User: The target is UPF0102 protein ADN00_15205, from Chloroflexota: MKRTKQQTGRIGEQLAADFLTRQGFEIAGRNVRTSSGEIDLLARRGDLLVFVEVKTRTSTRFGFPEEAITPKKMARMMACAEEYLQNHAECDQEWRLDVISILAENSRNDPQIEWFENVFS

The starting binder is a nanobody, numbered sequentially along its chain: EVQLVESGGGLVQAGGSLGLSCSASGLTFILVEMGWYRQAPGKQREFVARIFILGATNYADTVKGRFTISRDNAKNTVYLQMNSLKPEDTAVYYCSSRSQGGPAYWGQGTLVTVSS

Computed backbone of the complex, before any changes:
Amino acid sequence: MKRTKQQTGRIGEQLAADFLTRQGFEIAGRNVRTSSGEIDLLARRGDLLVFVEVKTRTSTRFGFPEEAITPKKMARMMACAEEYLQNHAECDQEWRLDVISILAENSRNDPQIEWFENVFS
Amino acid sequence: EVQLVESGGGLVQAGGSLGLSCSASGLTFILVEMGWYRQAPGKQREFVARIFILGATNYADTVKGRFTISRDNAKNTVYLQMNSLKPEDTAVYYCSSRSQGGPAYWGQGTLVTVSS
Repeated sequence: MKRTKQQTGRIGEQLAADFLTRQGFEIAGRNVRTSSGEIDLLARRGDLLVFVEVKTRTSTRFGFPEEAITPKKMARMMACAEEYLQNHAECDQEWRLDVISILAENSRNDPQIEWFENVFS
Repeated sequence: EVQLVESGGGLVQAGGSLGLSCSASGLTFILVEMGWYRQAPGKQREFVARIFILGATNYADTVKGRFTISRDNAKNTVYLQMNSLKPEDTAVYYCSSRSQGGPAYWGQGTLVTVSS
């Protein structure tokens, strides 16, 4: 194993940011800290603000078994988003929570990306 | 069917206070954000305040510090306490609800008139 979990996470976050940019989003923030936790990516397209959780894997042993968000993780993502929105006073902002799953195998240079839009709904 | 019913509107002197309430039915109240909007005669409807599922709030700059939104999940009710009212706050006030990825719903409105 040639990479740490931290290095893998940073690669996955950059791949997710690049992917979102290709979809027409601007990256408004990375690793945004709140009292409730950290927002991996914050992306904007027009009037839409998207809070993104990035999940990165280097193995397909179980496929994508952890793409589902646990109730506890969902609650934390929601708390982070609400705290962020509260602190932006001009915000009649349309917003949602997304997950991007990245499979970045060490021996491959074409990562596999799955985009799960609006995961709270 | 979703129903939002506003109450508490009326006539009040400038500098005074007024409390609005909005009762919600036909939805799962703890899973929606709630808001207040207003529309003055001849103007576009504008955002006033919103309260999110976990209780965080957001206000228009024009009302910040004077208005307070709150929710009572046991009563399926959202409130707007309006203090230090000005003539420019005169409008029909609408309650709204929204779930992520779903449609927004609106009440019929309640008139607030602030006289000098």

Where do they meet?

Expert: The site spans a target helix carrying M78, E82 and Q86, a loop with D92, a strand with W95, and F120 near the C-terminus. The binder's CDR2 lies along the helix, its framework meets the loop, and CDR1 and CDR3 reach W95. All structures here are computed, as is every verdict on whether a mutation strengthens, weakens or maintains binding.

User: What about R98K with G101P in the binder's CDR3? R98 grazes target E94, and G101 grazes target N118.

Expert: That design is far inferior by the score, with no reliable pose, so the start remains the working design. Proline may restrict a loop that needs glycine's flexibility, though the lysine could also be responsible.

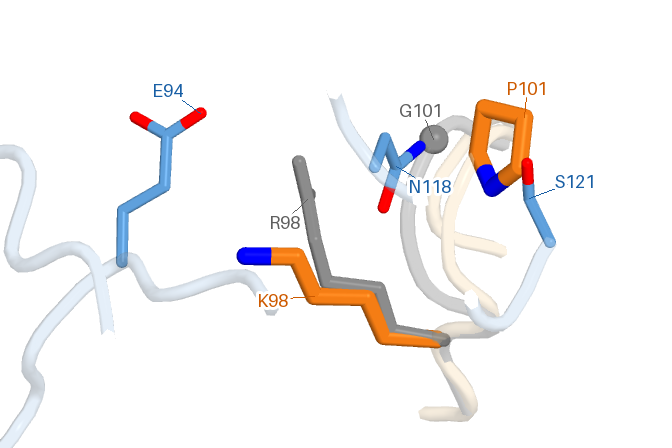
G101P and R98K laid onto the earlier pose near E94 and N118, with old side chains gray, new ones orange and target residues blue. Here and below, any dashes link polar atoms that lie close in one sampled model; some don't hold up in repeat predictions, and the text doesn't count them.

User: And N58L with Q100T? N58 in CDR2 skims the end of the target helix, while Q100 in CDR3 rests against target W95, R96 and F120.

Expert: The pair is expected to enhance affinity and becomes the working design. L58 meets target A89, and T100 keeps the W95 contact while its backbone hydrogen-bonds to target N118. Binder I53 also reaches target M78, and G101 forms a backbone-to-backbone bond with W95, although F47 leaves target D92. A shorter residue at 100 may let CDR3 settle closer, but neither mutation is isolated.

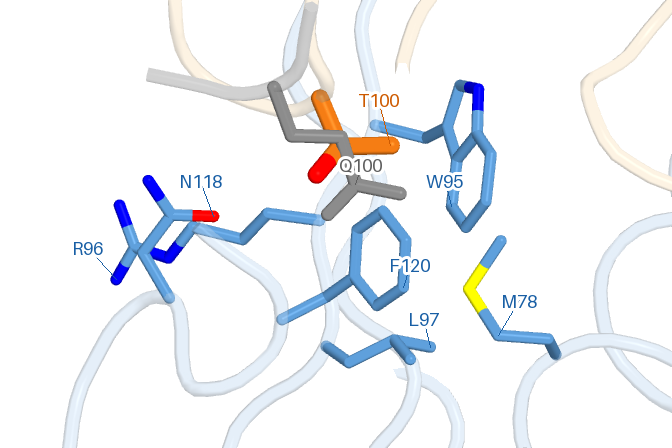
Q100T beside target W95, R96, N118 and F120.

User: Next are E33Q and A56H. E33 in CDR1 hydrogen-bonds to target W95; A56 in CDR2 touches target E82 and Q86, bonding to E82 through its backbone.

Expert: This design is superior by the score, and both mutations are carried forward. Q33 keeps the W95 bond and adds packing. H56 bonds to E82 and extends contact to target E83, while binder G55 loses its E82 bond. Removing a negative charge and adding a hydrogen-bond donor both plausibly suit this acidic surface.

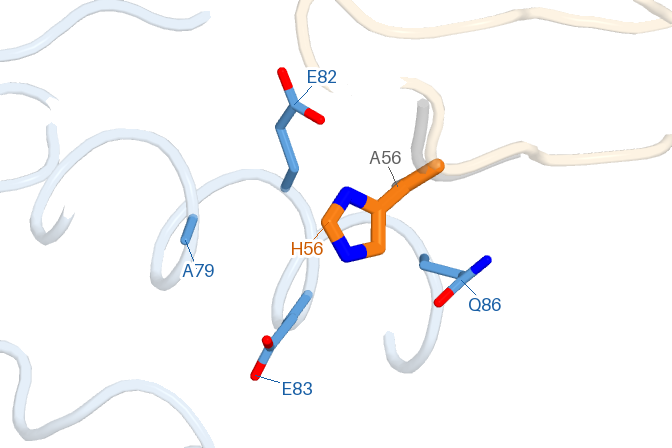
A56H among target A79, E82, E83 and Q86.

User: How do I53L and T100Q fare? I53 in CDR2 touches target M78 and F120, its backbone bonded to E82. T100 contacts target W95 and R96 and bonds to N118.

Expert: They are expected to reduce affinity greatly, and are dropped. No convincing complex emerges. Both replace a beta-branched side chain, which might loosen two loops at once.

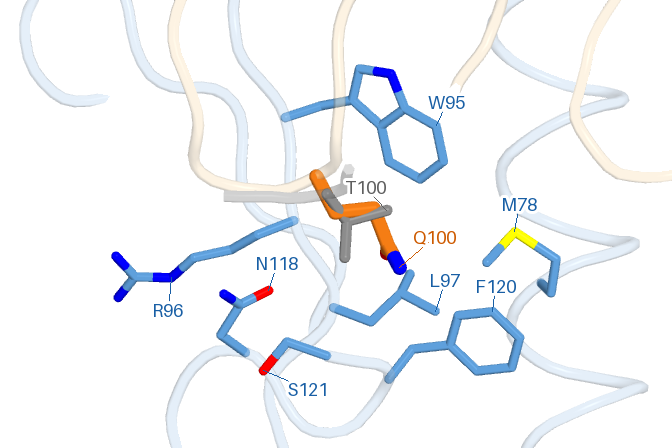
T100Q near target W95, R96 and N118.

User: Suppose L58N joins I53L and T100Q? L58 now only brushes target L85, Q86, A89 and C91.

Expert: Again the design is far inferior by the score, with no dependable pose. Restoring asparagine does not rescue the other two mutations, and its own effect is hidden.

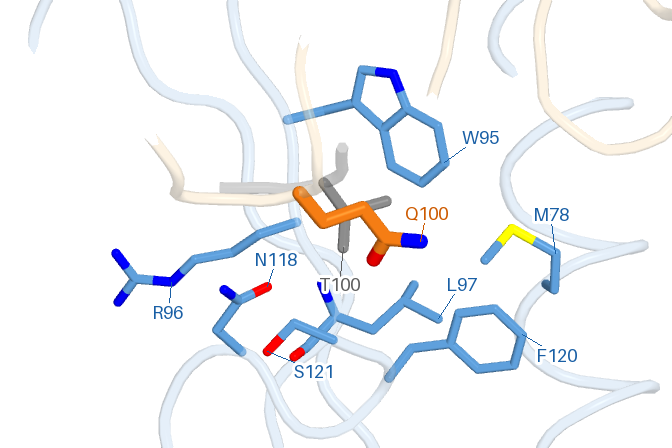
T100Q with target M78, W95, N118 and F120.

User: What of H56A with T100Q? Those positions currently contact target E82, E83 and Q86, and target W95, R96 and N118, respectively.

Expert: Affinity is expected to fall, so the working design stands. A56 gives up E83 and bonds to E82 through its backbone. Q100 reaches target F120 but retains only the backbone bond to N118. Binder G55 regains E82, while I53 loses M78. Either reversion could account for the cost.

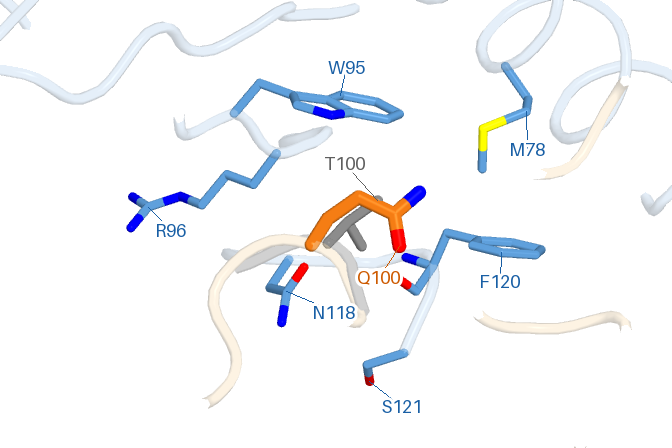
T100Q next to target W95, R96, N118 and F120.

User: Now I30P, I53L and L58N. I30 in CDR1 has no lasting contact, I53 touches target M78 and F120, and L58 skims the helix end.

Expert: By the score this is inferior, and it is set aside. P30 stays clear of the target, L53 preserves the isoleucine's contacts, and N58 touches A89 and bonds to the backbone of target L85. Binder F47 loses target C91, but these small shifts do not clearly explain the decline.

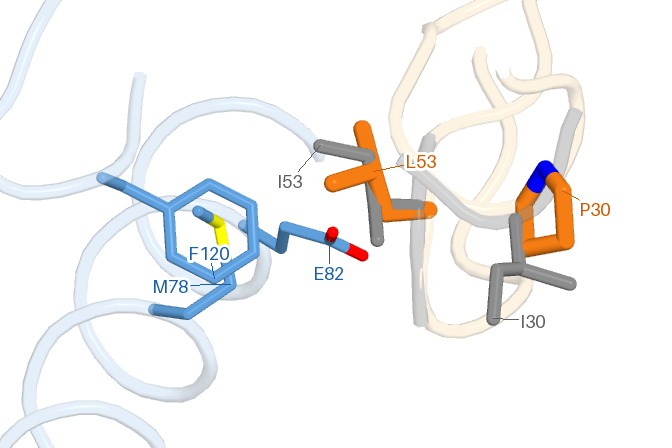
I53L and I30P, with target M78, E82 and F120.

User: What does T100Q do alone, given threonine's packing with target W95 and R96 and its bonds to N118?

Expert: It is expected to reduce affinity, so threonine stays. Glutamine adds target F120 but loses the side-chain bond to N118. In this setting the longer, more flexible residue seems to fit less well.

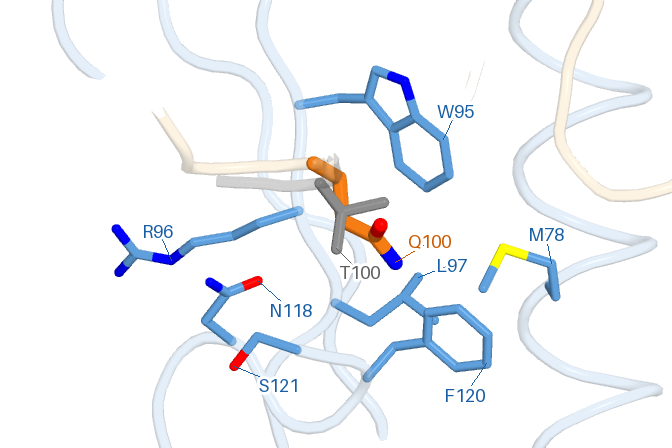
T100Q alongside target W95, R96, N118 and F120.

User: And F29S, at a CDR1 position with no persistent target contact?

Expert: The design is superior by the score and takes over as the working design. S29 makes no steady contact either, but its neighbours shift: binder I30 meets target F120, and V32 meets W95 and F120. Binder L31, Y37 and F47 lose packing with target F120, D92 and C91, respectively. Removing the ring probably lets CDR1 rearrange against the target's aromatic residues.

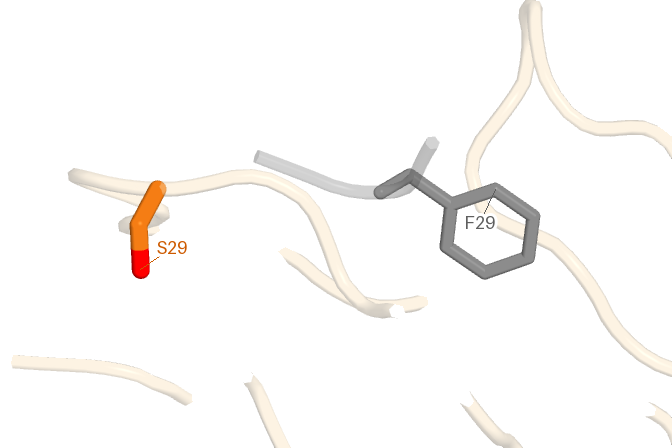
F29S with the old binder laid onto the new pose, and no target residue close enough to draw.

User: What about T100Q in this background? T100 still contacts target W95, R96 and N118, and also bonds to the backbone of F120.

Expert: This time affinity is expected to stay about the same, and threonine is retained. Q100 lies against target R96, N118 and F120, bonding to N118 and the backbone of L97. These bonds may offset those lost, suggesting that the mutation's effect depends on the surrounding loops.

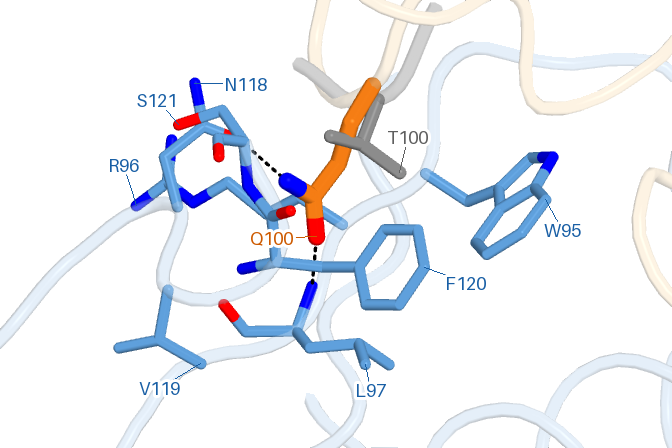
T100Q amid target R96, L97, N118 and F120.

User: Consider R50T with R98F. R50 in CDR2 forms a salt bridge with target D92, and R98 leans on target Q93.

Expert: A large reduction in affinity is expected, and no credible pose is found. Threonine cannot replace the salt bridge, and losing two positive charges likely suits this acidic region poorly. The working design is unchanged.

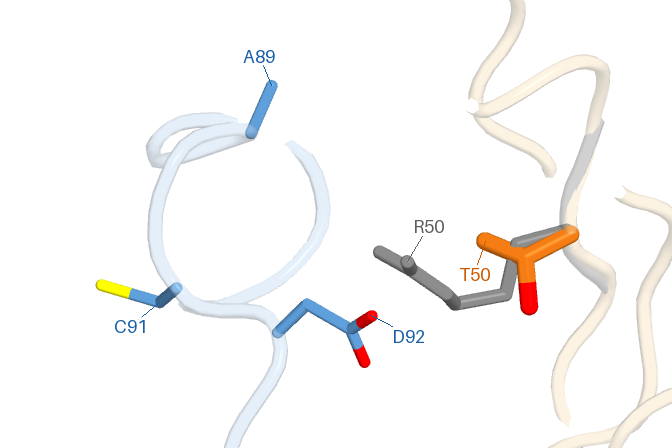
R50T laid onto the earlier pose near target A89, C91 and D92.

User: How about V32A, R98S and G102D? V32 sits against target W95 and F120, R98 against Q93, and G102 in CDR3 just reaches E94.

Expert: The trio is far inferior by the score and is discarded, with no trustworthy placement. Alanine offers the aromatic rings less surface, while the other mutations make CDR3 more negative near target E94. Any of these could matter.

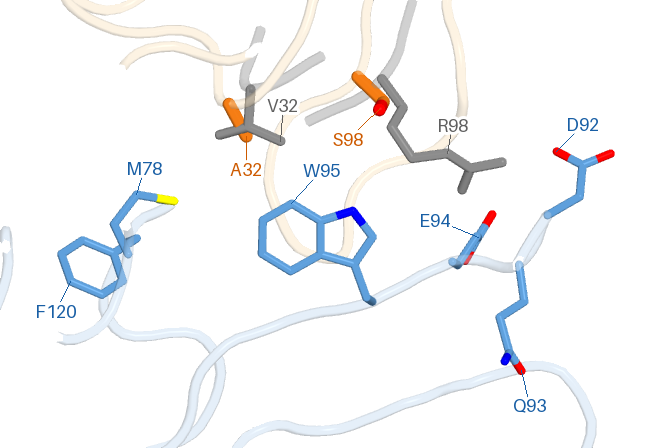
V32A and R98S near target Q93, E94, W95 and F120.

User: And T57V with T100F? T57 in CDR2 bonds through its backbone to target Q86; T100 bonds to target N118 and F120.

Expert: This pair is expected to reduce affinity sharply and is not kept. V57 preserves the backbone bond. F100 contacts target M78, W95, L97 and F120 but makes none of threonine's hydrogen bonds, and binder I30 and V32 lose F120. The ring may crowd CDR1 aside, although valine's share is unknown.

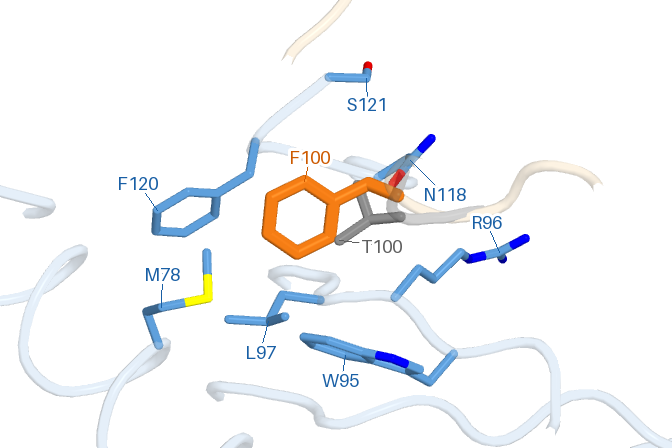
T100F among target M78, W95, L97 and F120.

User: What happens with L58I, where leucine now rests on target A89?

Expert: The design is comparable by the score, so leucine stays. Isoleucine touches target Q86 instead, apparently trading one modest contact for another.

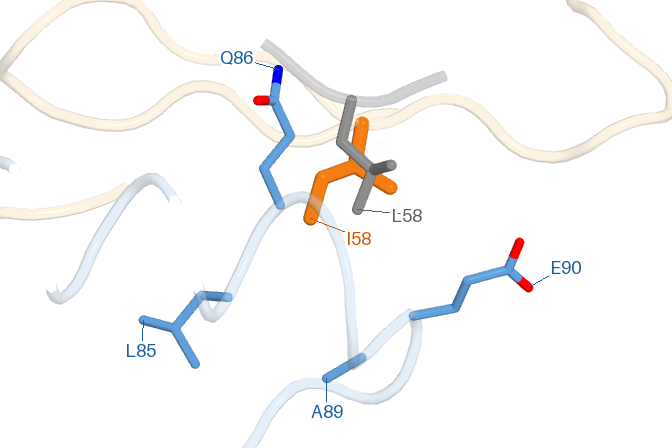
L58I beside target Q86 and A89.

User: And L58M, at that same contact with target A89?

Expert: Little change in affinity is expected, and leucine again remains. Methionine reaches both Q86 and A89, so this edge of the site seems to accept several aliphatic shapes.

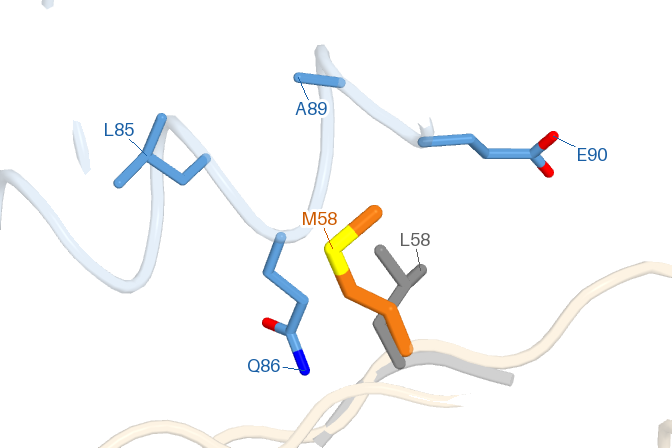
L58M near target L85, Q86 and A89.

User: What about S99G? This CDR3 serine has no stable target contact.

Expert: It is level by the score and is not adopted. Glycine also stays off the target, while binder T100 swaps its bond to target F120 for packing, seemingly an even exchange.

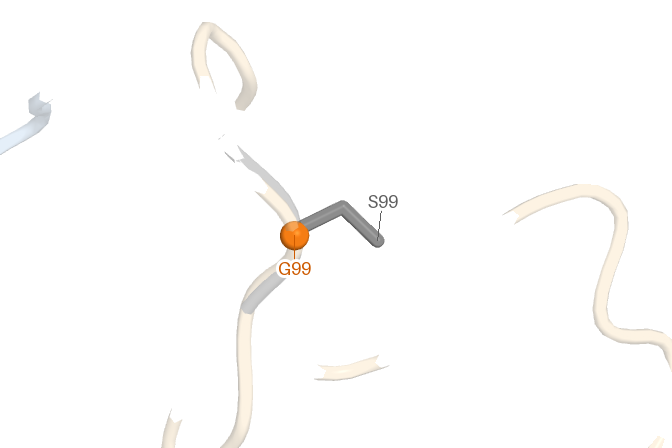
S99G, with no target residue near enough to draw.

User: How does L54W fare? L54 in CDR2 nestles against target M78, A79 and E82, with a backbone bond to E82.

Expert: Affinity is expected to drop steeply, and the binder has no well-defined pose, so leucine is kept. Tryptophan is probably too large for this spot on the helix and may displace the CDR2 backbone from E82.

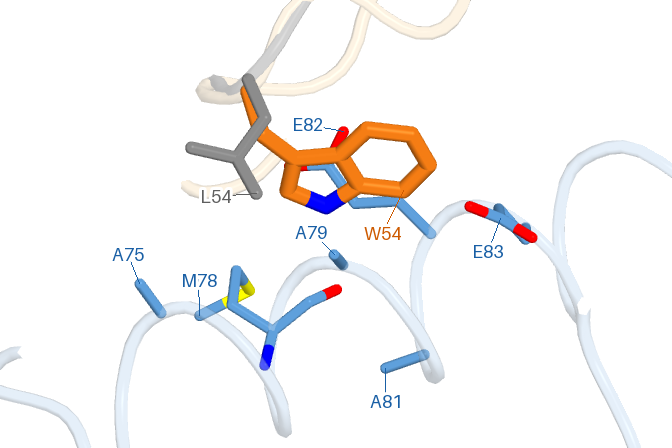
L54W laid onto the earlier pose by target M78, A79 and E82.

User: Take I30P, T57Y and T100A together. I30 touches target F120, T57 bonds to Q86, and T100 contacts W95 and R96 and bonds to N118 and F120.

Expert: The combination is superior by the score and becomes the working design. P30 keeps F120, Y57 keeps the backbone bond to Q86, and A100 retains only its backbone bond to N118. Binder I53 regains target M78. Proline may stiffen CDR1 and alanine may ease crowding, but no single mutation can be credited. Threonine's side-chain bonds appear dispensable here.

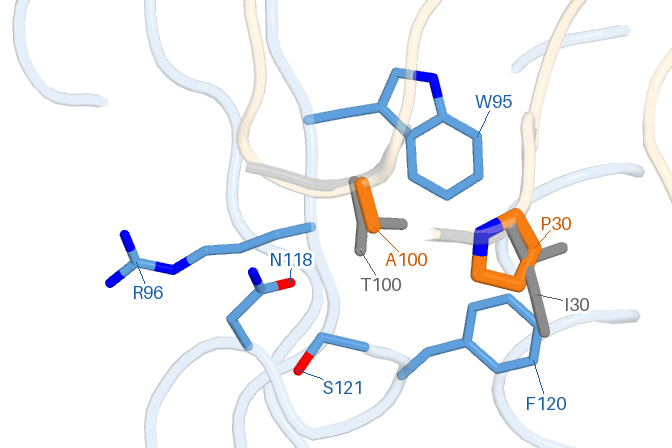
T100A and I30P near target W95, N118 and F120.

User: What of H56N, L58Y and G102L? H56 engages target E82, E83 and Q86, L58 touches A89, and G102 grazes E94.

Expert: These are expected to reduce affinity greatly, yielding no reliable complex, and are dropped. Asparagine may cover less of the helix, and the two larger residues may clash, but their effects cannot be separated.

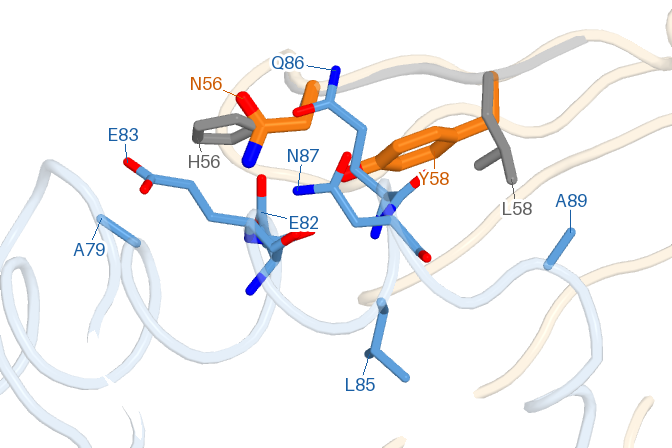
H56N and L58Y laid onto the earlier pose along target E82, E83, Q86 and A89.

User: Which design is best overall, and what does this target want?

Expert: The best carries F29S, I30P, E33Q, A56H, T57Y, N58L and Q100A. It is far superior to the start by the score, with a confidently predicted interface.

Its sequence is: EVQLVESGGGLVQAGGSLGLSCSASGLTSPLVQMGWYRQAPGKQREFVARIFILGHYLYADTVKGRFTISRDNAKNTVYLQMNSLKPEDTAVYYCSSRSAGGPAYWGQGTLVTVSS

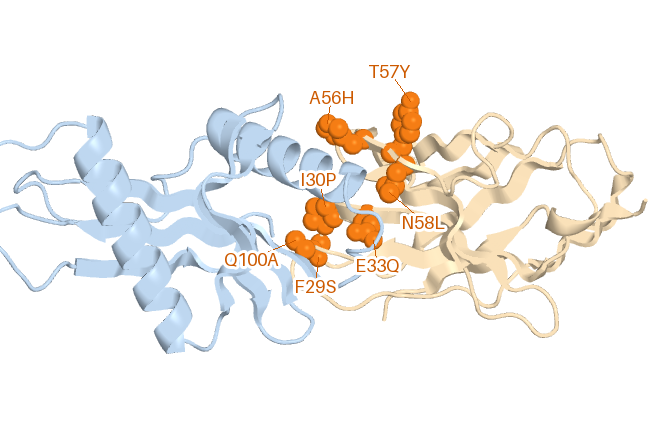
The final complex, target pale blue and binder pale orange, with side chains that differ from the start as orange spheres.

The predictions favor a CDR2 fitted closely to the target helix: aromatic F52 against E82, L85 and W95, aliphatic I53 and L54 against M78, histidine at 56 beside E82, and backbone bonds to E82 and Q86. Binder position 58 accepts leucine, isoleucine or methionine.

Around target W95 and F120, they favor compact hydrophobic residues at binder positions 30 and 32, glutamine at 33, and serine over phenylalanine at 29. A small residue at 100 and glycine at 101 suit CDR3's backbone bonds to target N118 and W95. Binder Y37 and R50 supply a hydrogen bond and a salt bridge to target D92, with R98 beside Q93 and E94.

The predictions argue most directly against tryptophan at 54. From combined mutations only, they also caution against a large ring at 100, proline at 101, and removing the arginines that face the target's acidic residues.